A minibinder for an integrase DNA-binding domain

An aspartate stood out at this site, offering a binder both its backbone and its charged side chain from a strand lined with arginines. It belonged to our target, an integrase DNA-binding domain-containing protein from Sphingomonadaceae. Every structure and binding outcome here was computed, and none was measured.

The target sequence: MGKLTGAQVRDIKIPGRYLDGDGLSLMITGSQKGYWVLRATVNGRRRDIGLGSLDLVKLARSREAAIDMRRDIQRGIAPVAEQKPNQ

The starting binder, 75 residues long: PNLNEGYYILPDSFSKEFDKLGKESDKIAALMAKKPGDPKVKKKYEKFVKKFQKMKKKFDKILARLKKKQAKLLQ

The predicted pose of the binder on its target:
Amino acid sequence: MGKLTGAQVRDIKIPGRYLDGDGLSLMITGSQKGYWVLRATVNGRRRDIGLGSLDLVKLARSREAAIDMRRDIQRGIAPVAEQKPNQ
Amino acid sequence: PNLNEGYYILPDSFSKEFDKLGKESDKIAALMAKKPGDPKVKKKYEKFVKKFQKMKKKFDKILARLKKKQAKLLQ
């Protein structure tokens, strides 16, 4: 499924973008420091959606969030950052 | 969900820089594997890290601004 493993996420030290697949990537800024980004098409535009920092959102959780976000977009539910956010 | 205060749509300017530096990251990783210990590759890596850290500083400011705006909207 995804290209990253938990061990890789733990051990990556080189700052950069690391692709997991299906639009999900990890922005690493240092050892165990990073941020999850999902690239998806929303209303015909490619957008980058921040899913949270690595210290709060682990690999399995980031994949679940990406799947849920892609499902919502497929159903016409847009991410809320440009409009009224609902919880 | 246990999120860091929600999901955030990132600005296009950040996305362009993130994509550019991500491609540079891939190239440097390949060079480091092909030519371990090469001083030219080490120099390219050091230049990349400086650019990436500058981008990270911009990202932190963007994220802080978005979190602040989201907090106001929830008030």

The binder had an N-terminal loop and two helices. In the loop, Y8 and L10 formed backbone hydrogen bonds with target G50 and with that aspartate, D48. The helices lay across the target's strands, around M27 and Y35. Each mutant was built on the best design so far, which I call the reference.

1. Mutant F59V; predicted target binding diminished. In the binder's second helix, F59 had rested against target M27 and Y35. Valine reached only Y35, and binder F14 lost M27 too. New contacts with target V80 and E82 apparently did not make up for leaving the methionine less covered.

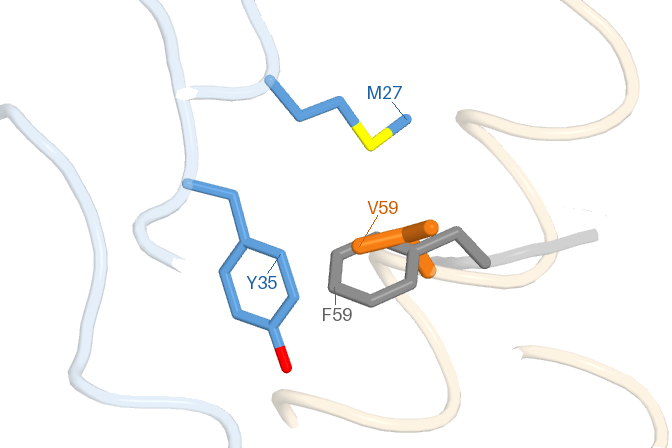
F59V beside target M27 and Y35, with the old side chain gray, the new one orange and target residues blue. Only one of the repeated predictions is pictured each time, with dashes for its possible hydrogen bonds; a bond that most other predictions lack is treated as absent in the text.

2. F59Q yielded a binder predicted to grip the target far less firmly than the reference. Glutamine hydrogen-bonded to target Y35, but both this position and binder F14 again let go of M27. Taken with the valine, this suggested a need for a large nonpolar surface, which a hydrogen bond could not replace.

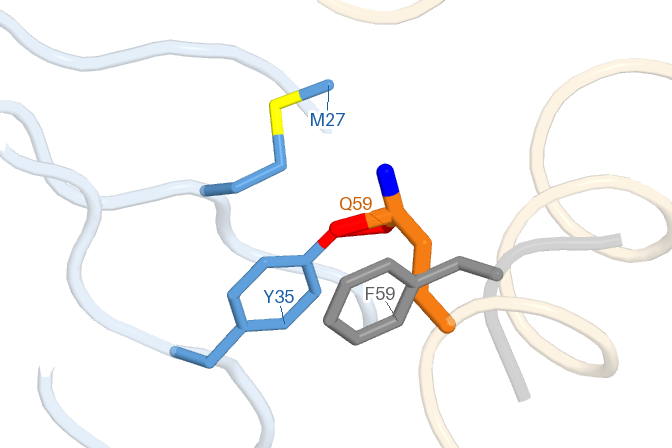
F59Q with target M27 and Y35.

3. There was reason to expect that F48M+D60N made binding much weaker. Both swaps were in the second helix. F48 had lain against target G16, whereas methionine met P15, and the binder shifted its placement. Position 60 had no lasting contact in either form. A flat ring may have suited the surface over a glycine, though the swaps were not separated.

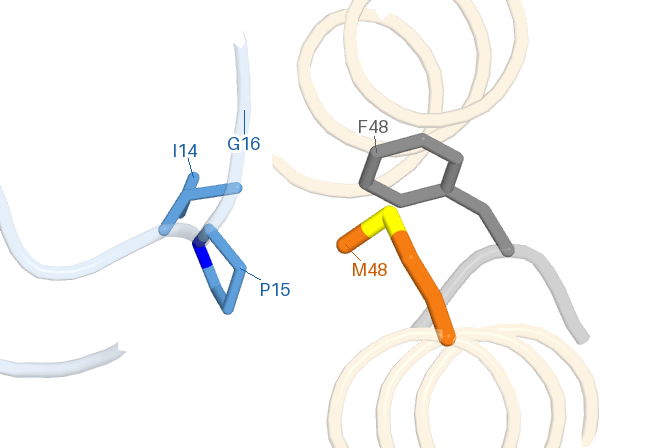
F48M with target I14, P15 and G16.

4. The way I saw it, L3I+S15K was a large predicted loss for binding. Loop residue L3 had made no stable contact, while S15, in the first helix, had hydrogen-bonded to target D48. The mutant could not be placed reliably on the target. Lysine might seem a natural partner for aspartate, but perhaps it was too long, or unwelcome near the arginines.

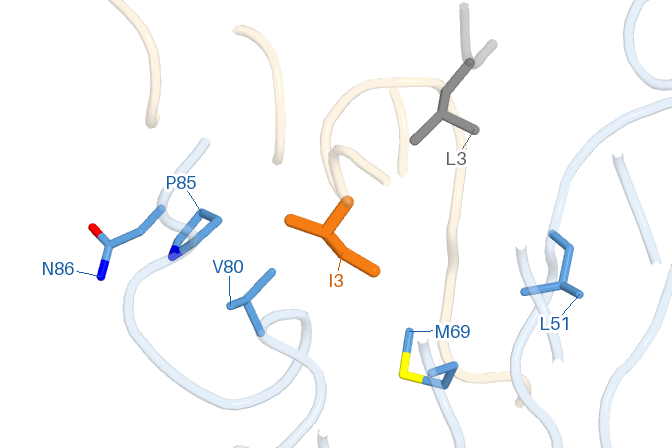
L3I, with the mutant laid onto the earlier design's pose, and target L51, M69, V80, P85 and N86.

5. Mutant S15D; modelled target binding sharply diminished. Again no trustworthy placement emerged, and this time position 15 alone had changed. I inferred that putting a carboxylate where serine had bonded to target D48 set two negative charges against each other.

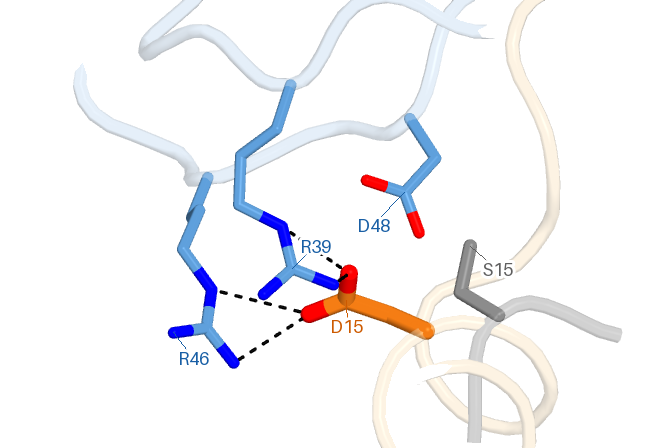
S15D with target R39, R46 and D48.

6. L10A+L63T gave a binder expected to hold the target much less firmly than the reference. In the loop, alanine kept the backbone bond to target D48 but lost leucine's contact with V37. In the second helix, threonine lost leucine's contact with target Y35. Binder F14 and F59 also came off M27. Either shortened side chain could have loosened this nonpolar patch.

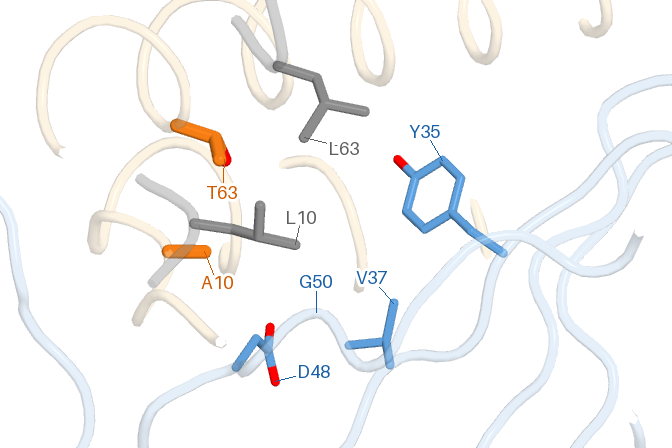
L10A+L63T with target Y35, V37, D48 and G50.

7. The predictions gave reason to expect that N4H+D60N made binding stronger. Loop residue N4 had made no lasting contact, but histidine lay against M69 and D72 in a target helix and hydrogen-bonded to D72. Position 60 still had no steady partner. The contacts pointed to histidine, a ring that can also donate a hydrogen bond, although it was never tested alone. Both swaps entered the reference.

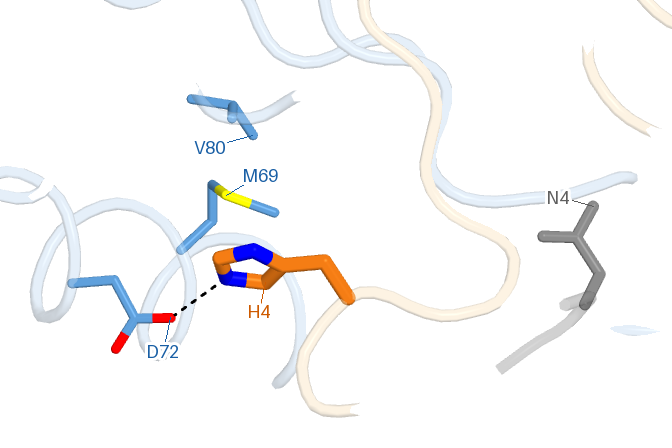
N4H, with the old binder laid onto the new pose, and target M69, D72 and V80.

8. As I read the prediction, Q70E was a loss for binding. Late in the second helix, Q70 had no regular partner. Glutamate touched target G52, S53 and L56 and hydrogen-bonded to S53. However, binder D19 lost its salt bridge to target R17, and F48 left G16. The new attachment may have come at the expense of established ones.

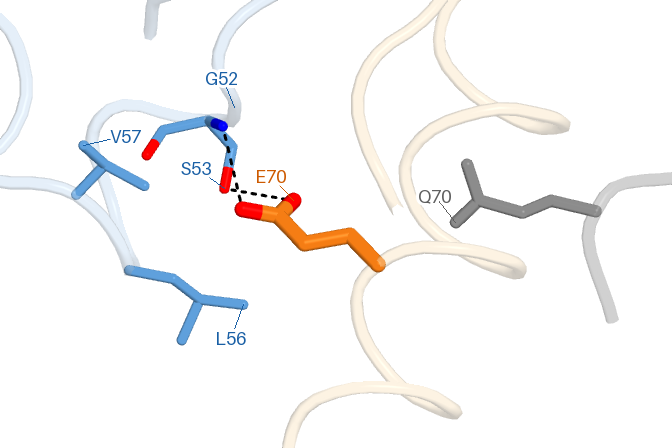
Q70E, with the old binder laid onto the new pose, and target G52, S53, L56 and V57.

9. Mutant S25N; computed target binding greatly diminished. Serine in the first helix had hydrogen-bonded to the backbone of target R17, and asparagine did the same. The binder's loop even gained contacts with target V80. The contacts did not explain this result.

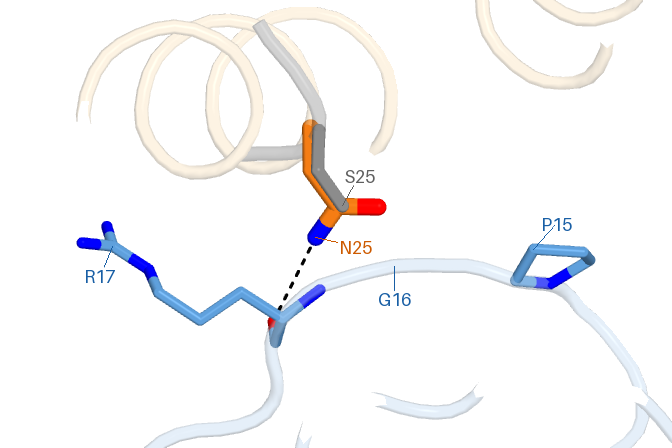
S25N with target P15, G16 and R17.

10. F14G produced a binder predicted to grip far less firmly than the reference. F14, in the first helix, had only grazed target M27, and glycine made no stable contact. That seemed little to lose, but glycine destabilizes helices, and the ring may also have supported neighbouring binder side chains.

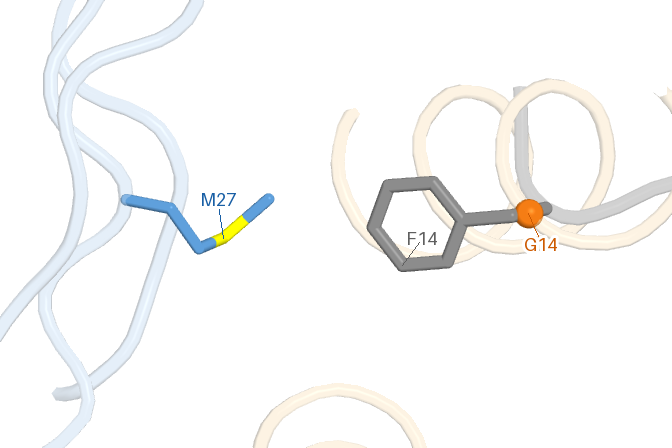
F14G with target M27.

11. There was reason to expect much weaker binding from H4R+L73Y. Arginine in the loop kept the contacts with target M69 and D72 and formed a salt bridge with D72. Position 73, near the binder's end, had no lasting contact before or after. Meanwhile binder D19 lost its bridge to target R17, and M55 left M27. Those losses may have mattered, but neither swap could be singled out.

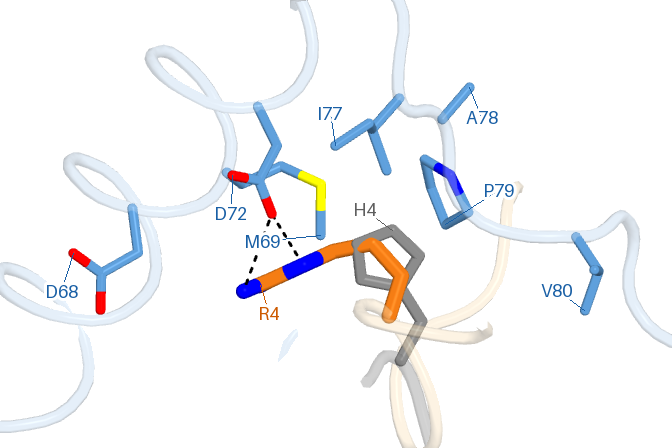
H4R with target D68, M69, D72 and I77 through V80.

12. To my eye, G22A was a predicted gain for binding. Glycine in the first helix had scarcely reached target R17, whereas alanine settled against it. Binder Y7, Y8 and I9 gained contacts with target P79 and V80, although some others went, including the salt bridge from binder D26 to R17. The methyl group plausibly filled a small gap and steadied the helix. This mutant became the reference.

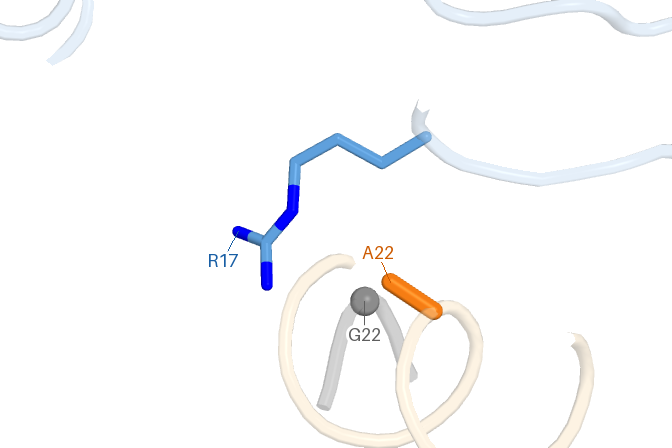
G22A with target R17.

13. Mutant S15T; predicted target binding diminished. Threonine kept serine's hydrogen bond to target D48 and added close contact with it, while binder H4 lost target A78. The extra methyl group may have crowded the site or suited the helix less well. Even this conservative replacement fell short of serine.

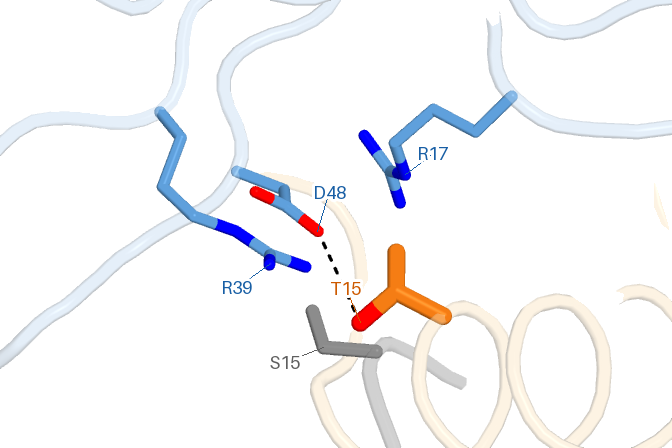
S15T with target R17, R39 and D48.

14. F18A yielded a binder modelled as gripping the target much less firmly than the reference. From the first helix, F18 had covered target R17 and M27; alanine merely brushed them and Y35. Binder H4 and Y7 also lost contacts along target I77 to P79. The ring had probably filled a central space that alanine left hollow.

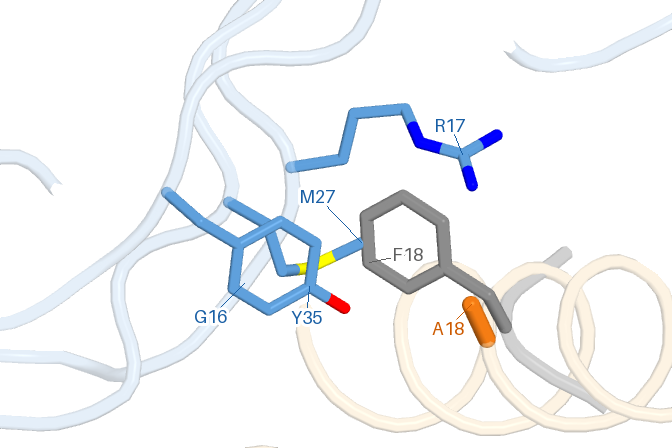
F18A with target G16, R17, M27 and Y35.

15. I had reason to expect that I9Y+L10N made binding far weaker. In the loop, I9 had nestled against target R47, P79 and A81, with a backbone bond to V80, and L10 had paired with D48. The mutant found no dependable placement. A bulkier ring, a polar group in place of leucine, or both may have upset the backbone pairing.

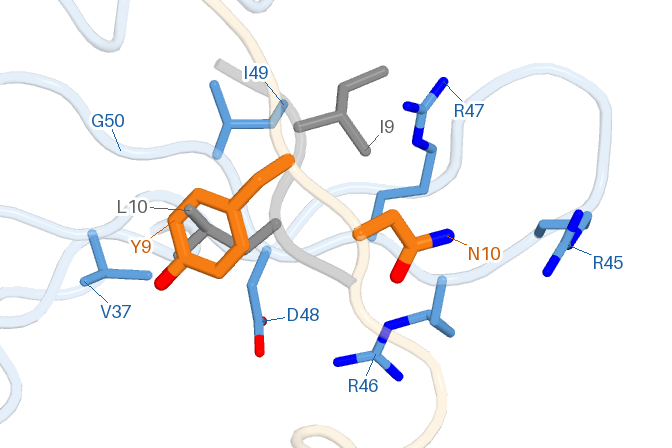
I9Y+L10N with target V37 and R45 through G50.

16. The way I read it, K34A+L63M was a predicted loss for binding. Position 34, in the first helix, had no steady contact either way, and methionine at 63 touched target Y35 as leucine had. Binder K69 gained target V80, while H4 lost I77 and A78. These contacts did not reveal which swap was responsible.

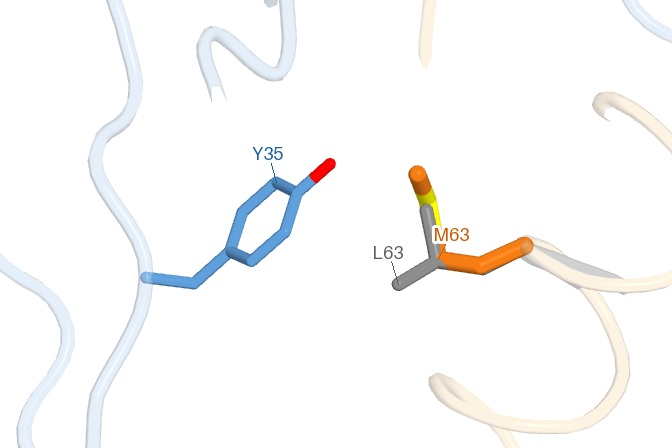
L63M with target Y35.

17. Mutant L3F+S15T; expected target binding diminished. Loop residue L3 had leaned on target D68, whereas phenylalanine only skimmed A78. Threonine again bonded to target D48, but binder F14, A22 and F52 lost target M27, R17 and G16, respectively. S15T had already fallen short alone, so the effect of phenylalanine remained uncertain.

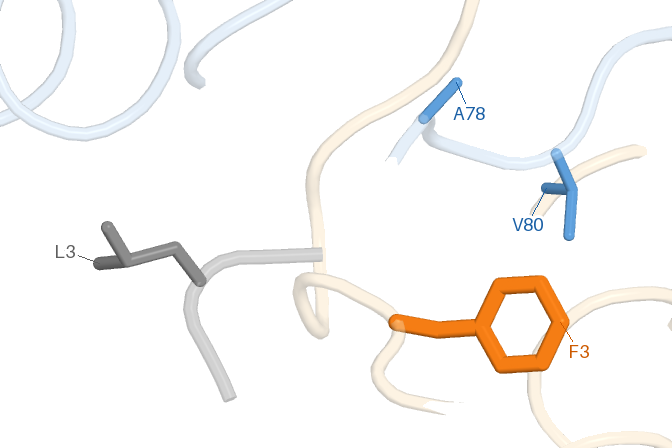
L3F, with the old binder laid onto the new pose, and target A78 and V80.

The best design overall was mutant 12, carrying N4H+G22A+D60N. It was predicted to bind far better than the start, with a confidently modelled interface.

The final sequence: PNLHEGYYILPDSFSKEFDKLAKESDKIAALMAKKPGDPKVKKKYEKFVKKFQKMKKKFNKILARLKKKQAKLLQ

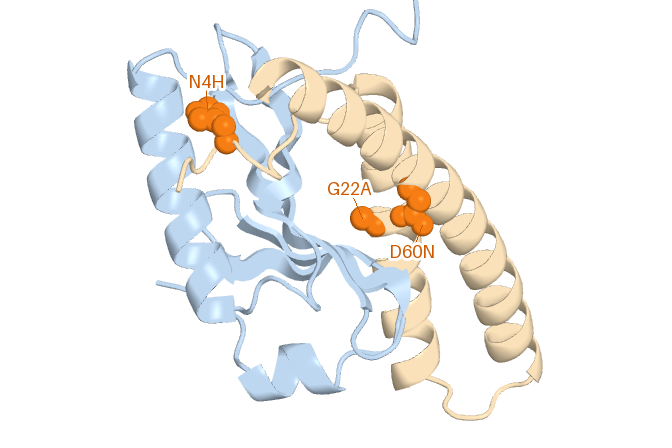
The whole final complex, with the target pale blue, the binder pale orange and side chains that differ from the start as orange spheres.

So what did this target want? The predictions favored a loop whose backbone paired with target G50, D48 and V80 through binder positions 8 to 10, keeping isoleucine at 9 and leucine at 10. They favored histidine at 4, introduced alongside N60, although in the final model it lay against target I77, A78 and P79 rather than D72.

Over target M27, they favored phenylalanines at binder positions 14, 18 and 59. F48 near target P15 and L63 on Y35 also seemed worth keeping, though each was changed only in pairs. Small residues did best along the first helix: serine at 15 for target D48, alanine at 22 against R17, and serine at 25. Binder D12 and D19 formed salt bridges with target arginines but were never varied.

The predictions argued against shrinking the aromatic residues, putting a negative charge beside target D48, or enlarging either serine. They also warned against trusting a new polar contact by itself, since Q59, E70 and R4 each made one in a mutant predicted to bind less well.